# Reading a minibinder's interface with a TetR/AcrR regulator

Our target is a TetR/AcrR family transcriptional regulator from Saccharopolyspora: MSRSGAEATTMRAIAAEAGVTTGSVTHYFEDKADVMTAVLEHNNRYSLQRITEASEGLRGLAAVRACALALMPTEAGVMSMWRVWLAFWTSGYPDPSGAWELQGGYHSWRDGMRAHLAEAVRDGEIPSGLNLRYEADRIGALVAGVGLVFGPAHLNRAGSTRTLRMLDDHLAGIAEGVHRG

We start from this 75-residue minibinder: MSEAEEIRETYRKGLIALSEGNKPEALRYFKELLKILERAMARARREGASEEEIESLDKLYAIVRSLVAIIRADD

A model of the two together, with the target as the first chain:
Amino acid sequence: MSRSGAEATTMRAIAAEAGVTTGSVTHYFEDKADVMTAVLEHNNRYSLQRITEASEGLRGLAAVRACALALMPTEAGVMSMWRVWLAFWTSGYPDPSGAWELQGGYHSWRDGMRAHLAEAVRDGEIPSGLNLRYEADRIGALVAGVGLVFGPAHLNRAGSTRTLRMLDDHLAGIAEGVHRG
Amino acid sequence: MSEAEEIRETYRKGLIALSEGNKPEALRYFKELLKILERAMARARREGASEEEIESLDKLYAIVRSLVAIIRADD
């Protein structure tokens, strides 16, 4: 059972955003942790499917761009995904392993991103000698920042254009060998 | 409160403020969090913390820097 009415209301909102049944969540789960885990697992699997599909058949910077775009809040499903992640982090959920990382999903995304960046080096699209793990983390930080700022709020056409420009400017910077703080 | 709890609570407060549309308050918490993370990263390196812990701190630091930059750019 939820520890408070505010937590129960938060759980119901999270379930609704994930497309889970909107009945009394506390009646179907033993406590808040069970609901959060189920919703988070669904959300992470959805994100992984989008990444896999978006990069299918691509390599190098094209694949890097596709993987990053898969998580950009430019359509309703992705915006809901970010609202779920935001609700998770704001709920006081007691599982600290997920508190500042996107669980195992982020590690899979980062590993895929590193592989595509390595392809980009081999294809001459970006300089050799870059720390590819660091560059993957920088792209991930940009995506998370955009997702958290714009995902909960409806991203309008101007914001979507700005988001794409931010990503493309970032990738162009990597290709030119320029790094930014 | 432990360092990890301080980080988690400060981040949570910033995200709540952001979700409420209170960008000035969100920025205040995120800038405070950057300072907390810088102290945590220095402590972790000094004490020989696991590579995994150092990586987690570095990742969150990058995310929070990104949040600050994006919020300011959005006006």

The site is largely helical. The binder's first helix meets target L86, W89, T90 and V149. Its third helix runs from target Y106 and R133, along the stretch from A141 to F150, to R162 and M166.

Every structure and outcome you will meet is a computed prediction, with no assay behind it. At each step, a script makes one mutation in the best design so far, which we call the incumbent.

## 1. L18E

We begin in the first helix with L18E, which the calculation strongly disfavors. The leucine rests against target V149; with glutamate, the binder cannot be placed reliably. A charge probably sits poorly against that hydrophobic side chain, so we keep leucine.

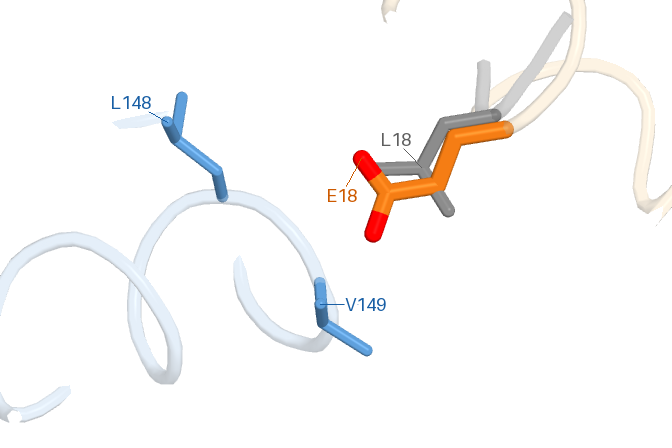
L18E laid onto the earlier pose near target L148 and V149, with the old side chain gray, the new one orange and target residues blue. Dashes in these pictures mark polar contacts in a single prediction; the text follows the consensus of the predictions, so the two can differ.

## 2. S56M

In the third helix, S56M is disfavored. Serine only grazes target W100, and the methionine variant has no dependable pose. There may be little room here, though so faint a contact cannot settle the cause. Serine stays.

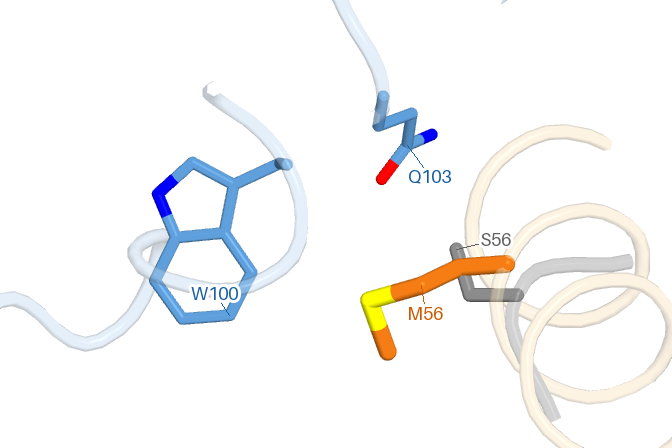
S56M beside target W100 and Q103.

## 3. E55D

The calculation favors E55D, giving us a new incumbent. Glutamate lies against target R133 and forms a salt bridge with it. Aspartate, one carbon shorter, pairs with both R110 and R133. It also comes close to the negative charge of target D137, but the added pairing seems to outweigh that repulsion.

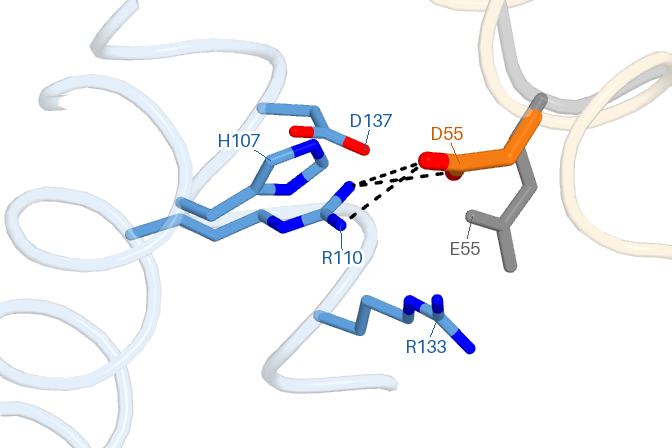
E55D with target R110, R133 and D137.

## 4. L60E

L60E is heavily disfavored, and we discard it. The leucine merely brushes target W100, yet with glutamate the pose becomes uncertain. That contact hardly explains the loss; perhaps leucine also supports the binder's own fold.

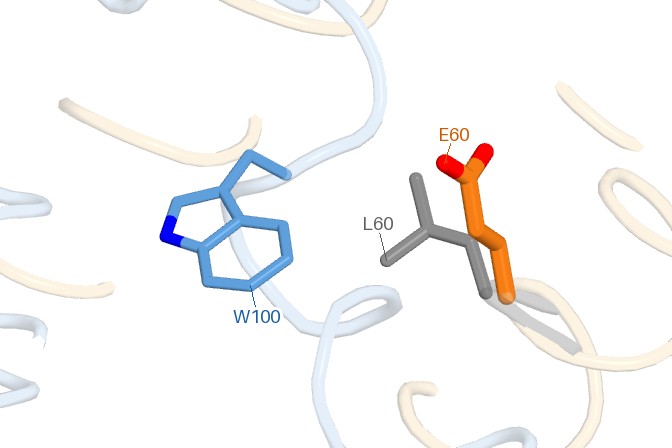
L60E next to target W100.

## 5. K59V

Next comes K59V, which is favored and joins D55 in the incumbent. Lysine touches target Y106 but brings its positive charge near target R110. Valine keeps the tyrosine contact and carries no charge, so the gain plausibly comes from removing repulsion.

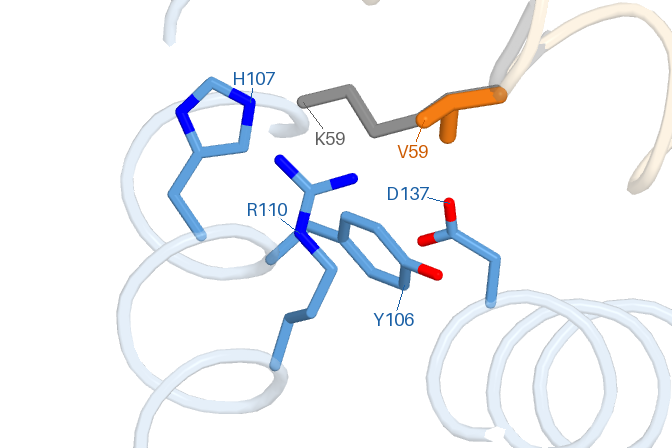
K59V among target Y106, H107, R110 and D137.

## 6. D55K

With D55K, the calculation turns sharply against the design. Aspartate bridges target R110 and R133, whereas lysine leaves us without a trustworthy pose. We can infer why: reversing the charge gives up those salt bridges and would set a positive group beside the arginines. We retain aspartate.

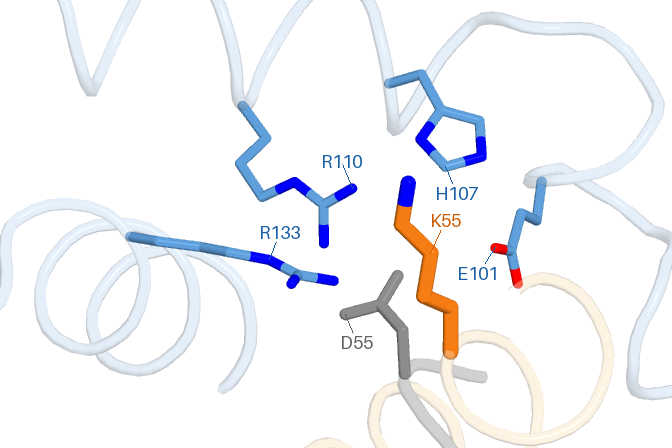
D55K near target H107, R110 and R133.

## 7. I70L

I70L is disfavored, so isoleucine remains. It nestles against target G145, V146, V149, F150 and M166, while leucine loses V149 and F150. These side chains are isomers that branch at different carbons, which suggests that this hydrophobic patch is sensitive to shape.

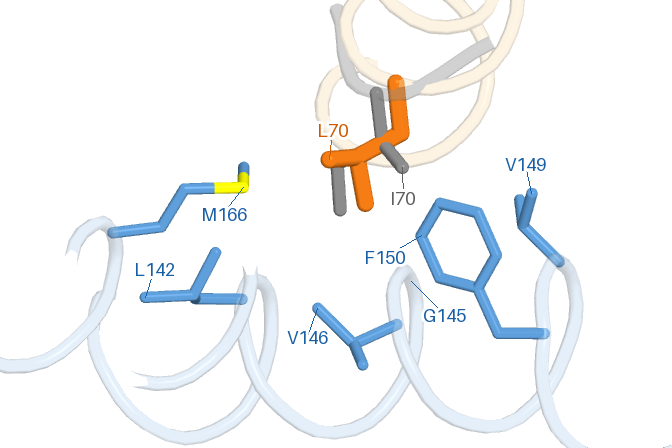
I70L against target G145, V146, V149, F150 and M166.

## 8. A62L

A62L is favored by the calculation, and we carry it forward with D55 and V59. Alanine scarcely reaches target A141. Leucine extends to target Y134 and D137, probably covering surface that a methyl group leaves open, with the tyrosine ring as a natural nonpolar partner.

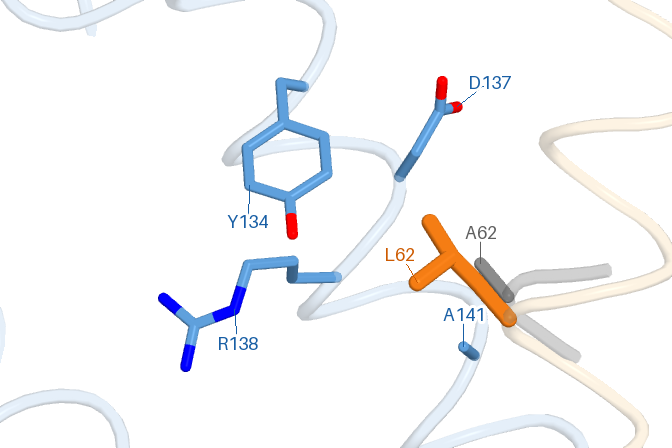
A62L with target Y134, D137, R138 and A141.

## 9. E52R

E52R leaves the calculation essentially unmoved. Glutamate has no lasting contact with the target, and arginine finds a salt bridge to target E101. Why no gain? An exposed ion pair may only repay the cost of displacing water and restraining a long side chain. The incumbent stands.

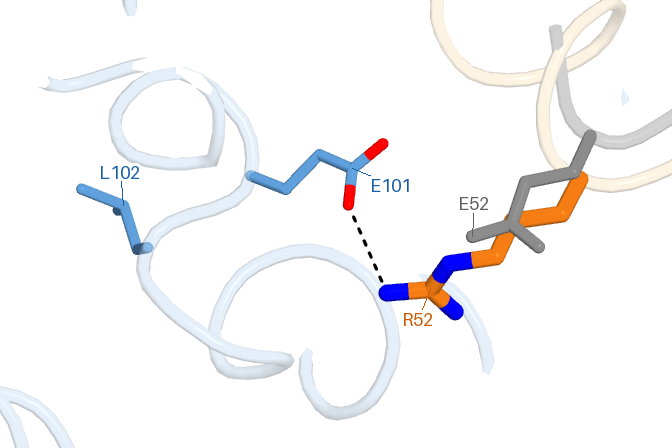
E52R beside target E101 and L102.

## 10. I16V

Back in the first helix, I16V is neither favored nor disfavored. Both side chains lean on target T90, so the extra carbon of isoleucine appears dispensable. Without a gain, we keep I16.

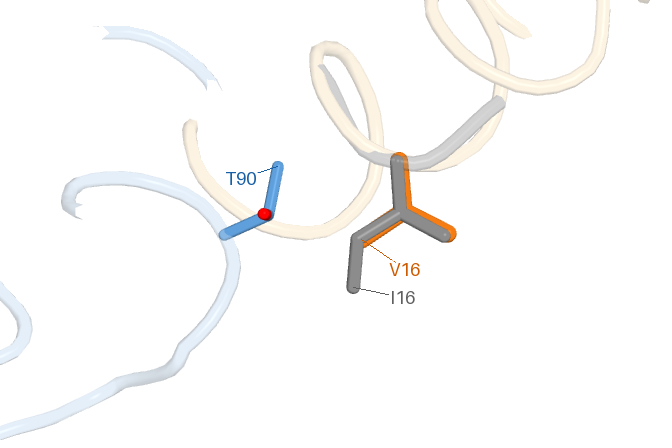
I16V at target T90.

## 11. S66R

The calculation strongly disfavors S66R. Serine sits against target A141 and hydrogen-bonds to its backbone; with arginine, no convincing pose emerges. A residue this close to the target's main chain likely has no space for a long, charged replacement. We keep serine.

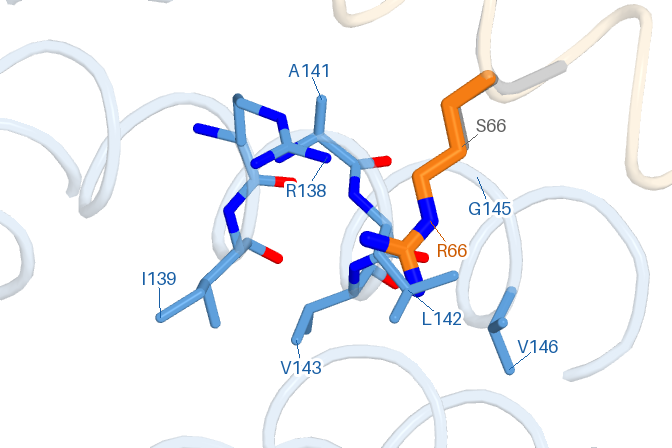
S66R laid onto the earlier pose, near target R138, A141, L142 and G145.

## 12. V59L

V59L comes out about even, and valine stays. Leucine preserves the contact with target Y106 and adds one with D137, to no clear benefit. This fits our reading of step 5: shedding the positive charge seems to matter more than which aliphatic residue takes its place.

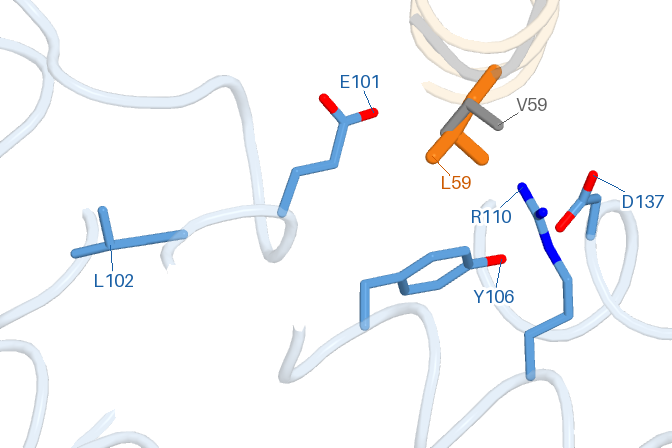
V59L with target Y106, R110 and D137.

## 13. Y11Q

The calculation is indifferent to Y11Q. Tyrosine lies against target W100, while glutamine only skims W89, A99 and W100. The aromatic contact apparently adds little, or the light new contacts make up for it. The incumbent keeps its tyrosine.

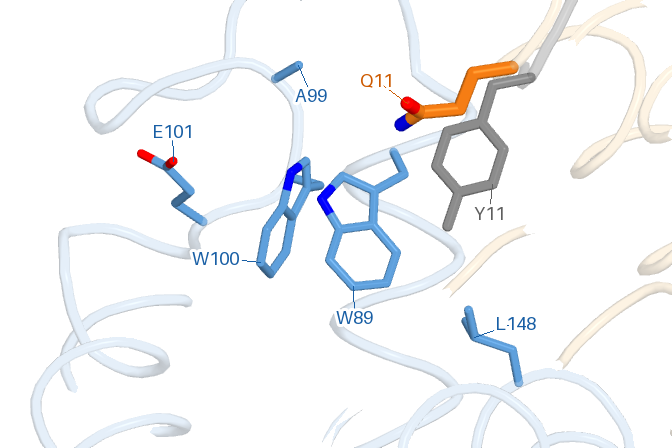
Y11Q near target W89, A99 and W100.

## 14. E52S

E52S makes no appreciable difference and is not adopted. Neither glutamate nor serine holds a contact with the target. Since negative, positive and neutral residues all fare alike, position 52 looks peripheral.

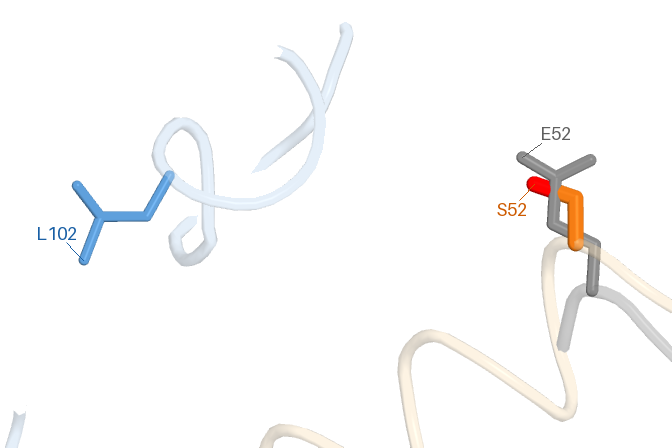
E52S near target L102.

## 15. I70F

I70F is disfavored by the calculation. Phenylalanine keeps all of isoleucine's partners and adds target L142, but binder L67 loses its contact with target G145. The ring may be wedging the neighboring turn of helix away, so touching more of the target need not mean fitting it better. We stay with isoleucine.

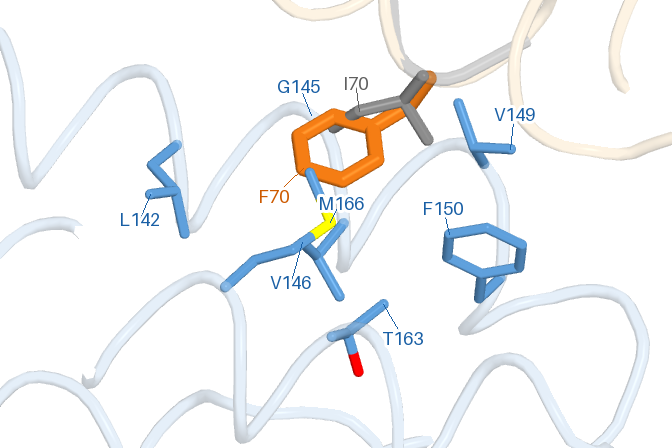
I70F among target L142, G145, V146, V149, F150 and M166.

## 16. I16L

For I16L, the result is a draw, and the incumbent holds. Leucine meets target T90 just as isoleucine and valine do. This contact seems to accept an aliphatic side chain however it branches.

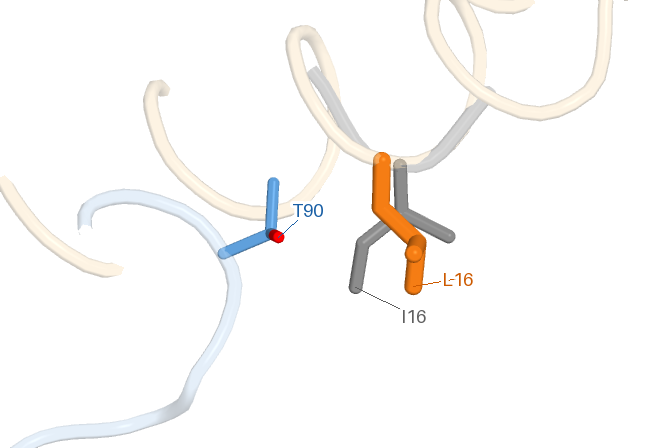
I16L at target T90.

## 17. I70V

I70V is about level with the incumbent, which we retain. Valine gives up target M166 but holds G145, V146, V149 and F150. Valine and isoleucine both branch at the beta carbon, unlike leucine and phenylalanine. That compact shape may be what reaches V149 and F150 without crowding the interface.

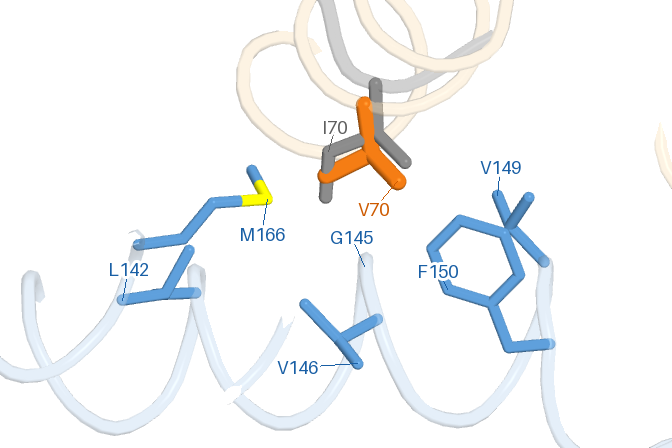
I70V against target G145, V146, V149, F150 and M166.

## 18. D74S

The calculation shows no preference over D74S, so aspartate remains. Either residue touches target F150. In the starting design, D74 also forms a salt bridge with target R162, but that pairing is already absent in the incumbent, which may explain why the charge is expendable.

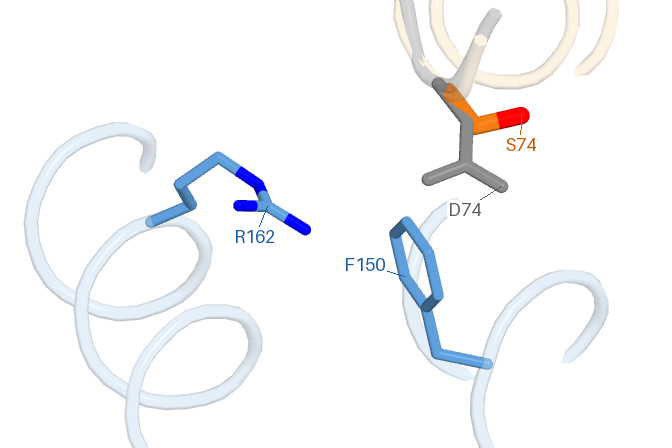
D74S with target F150 and R162.

## What this target wants

The best design carries E55D, K59V and A62L: MSEAEEIRETYRKGLIALSEGNKPEALRYFKELLKILERAMARARREGASEEEIDSLDVLYLIVRSLVAIIRADD

The calculation strongly favors it over the start, and its predicted interface is confident.

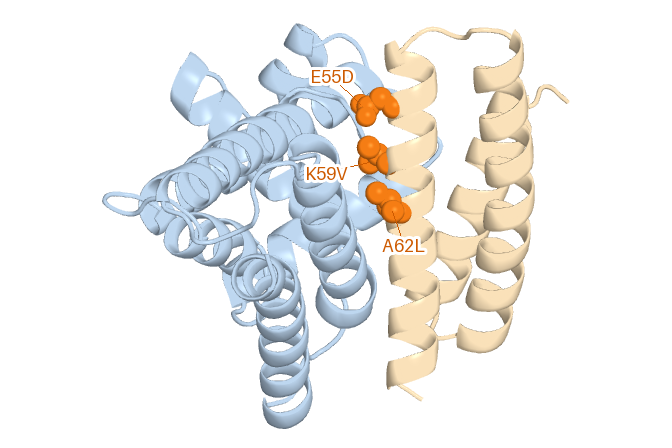
The whole final complex, with the target pale blue, the binder pale orange and side chains that differ from the start as orange spheres.

The predictions favor a third helix that matches the target's changing chemistry. At binder position 55, they prefer a short acid between target R110 and R133. Position 59 suits valine or leucine against target Y106, and position 62 suits leucine reaching target Y134 and D137. Further along, they favor keeping the small S66 at the backbone of target A141, and a beta-branched isoleucine or valine at 70 against target V146, V149 and F150.

In the first helix, they support a hydrophobic L18 against target V149. Binder R8, R12, L15, I63, L67 and I71 also line the modelled interface, but remain untested. Positions 11, 16, 52 and 74 tolerate the replacements tried.

Finally, the predictions advise against positive charge at 55 or 59, glutamate at 18 or 60, methionine at 56, arginine at 66, and leucine or phenylalanine at 70.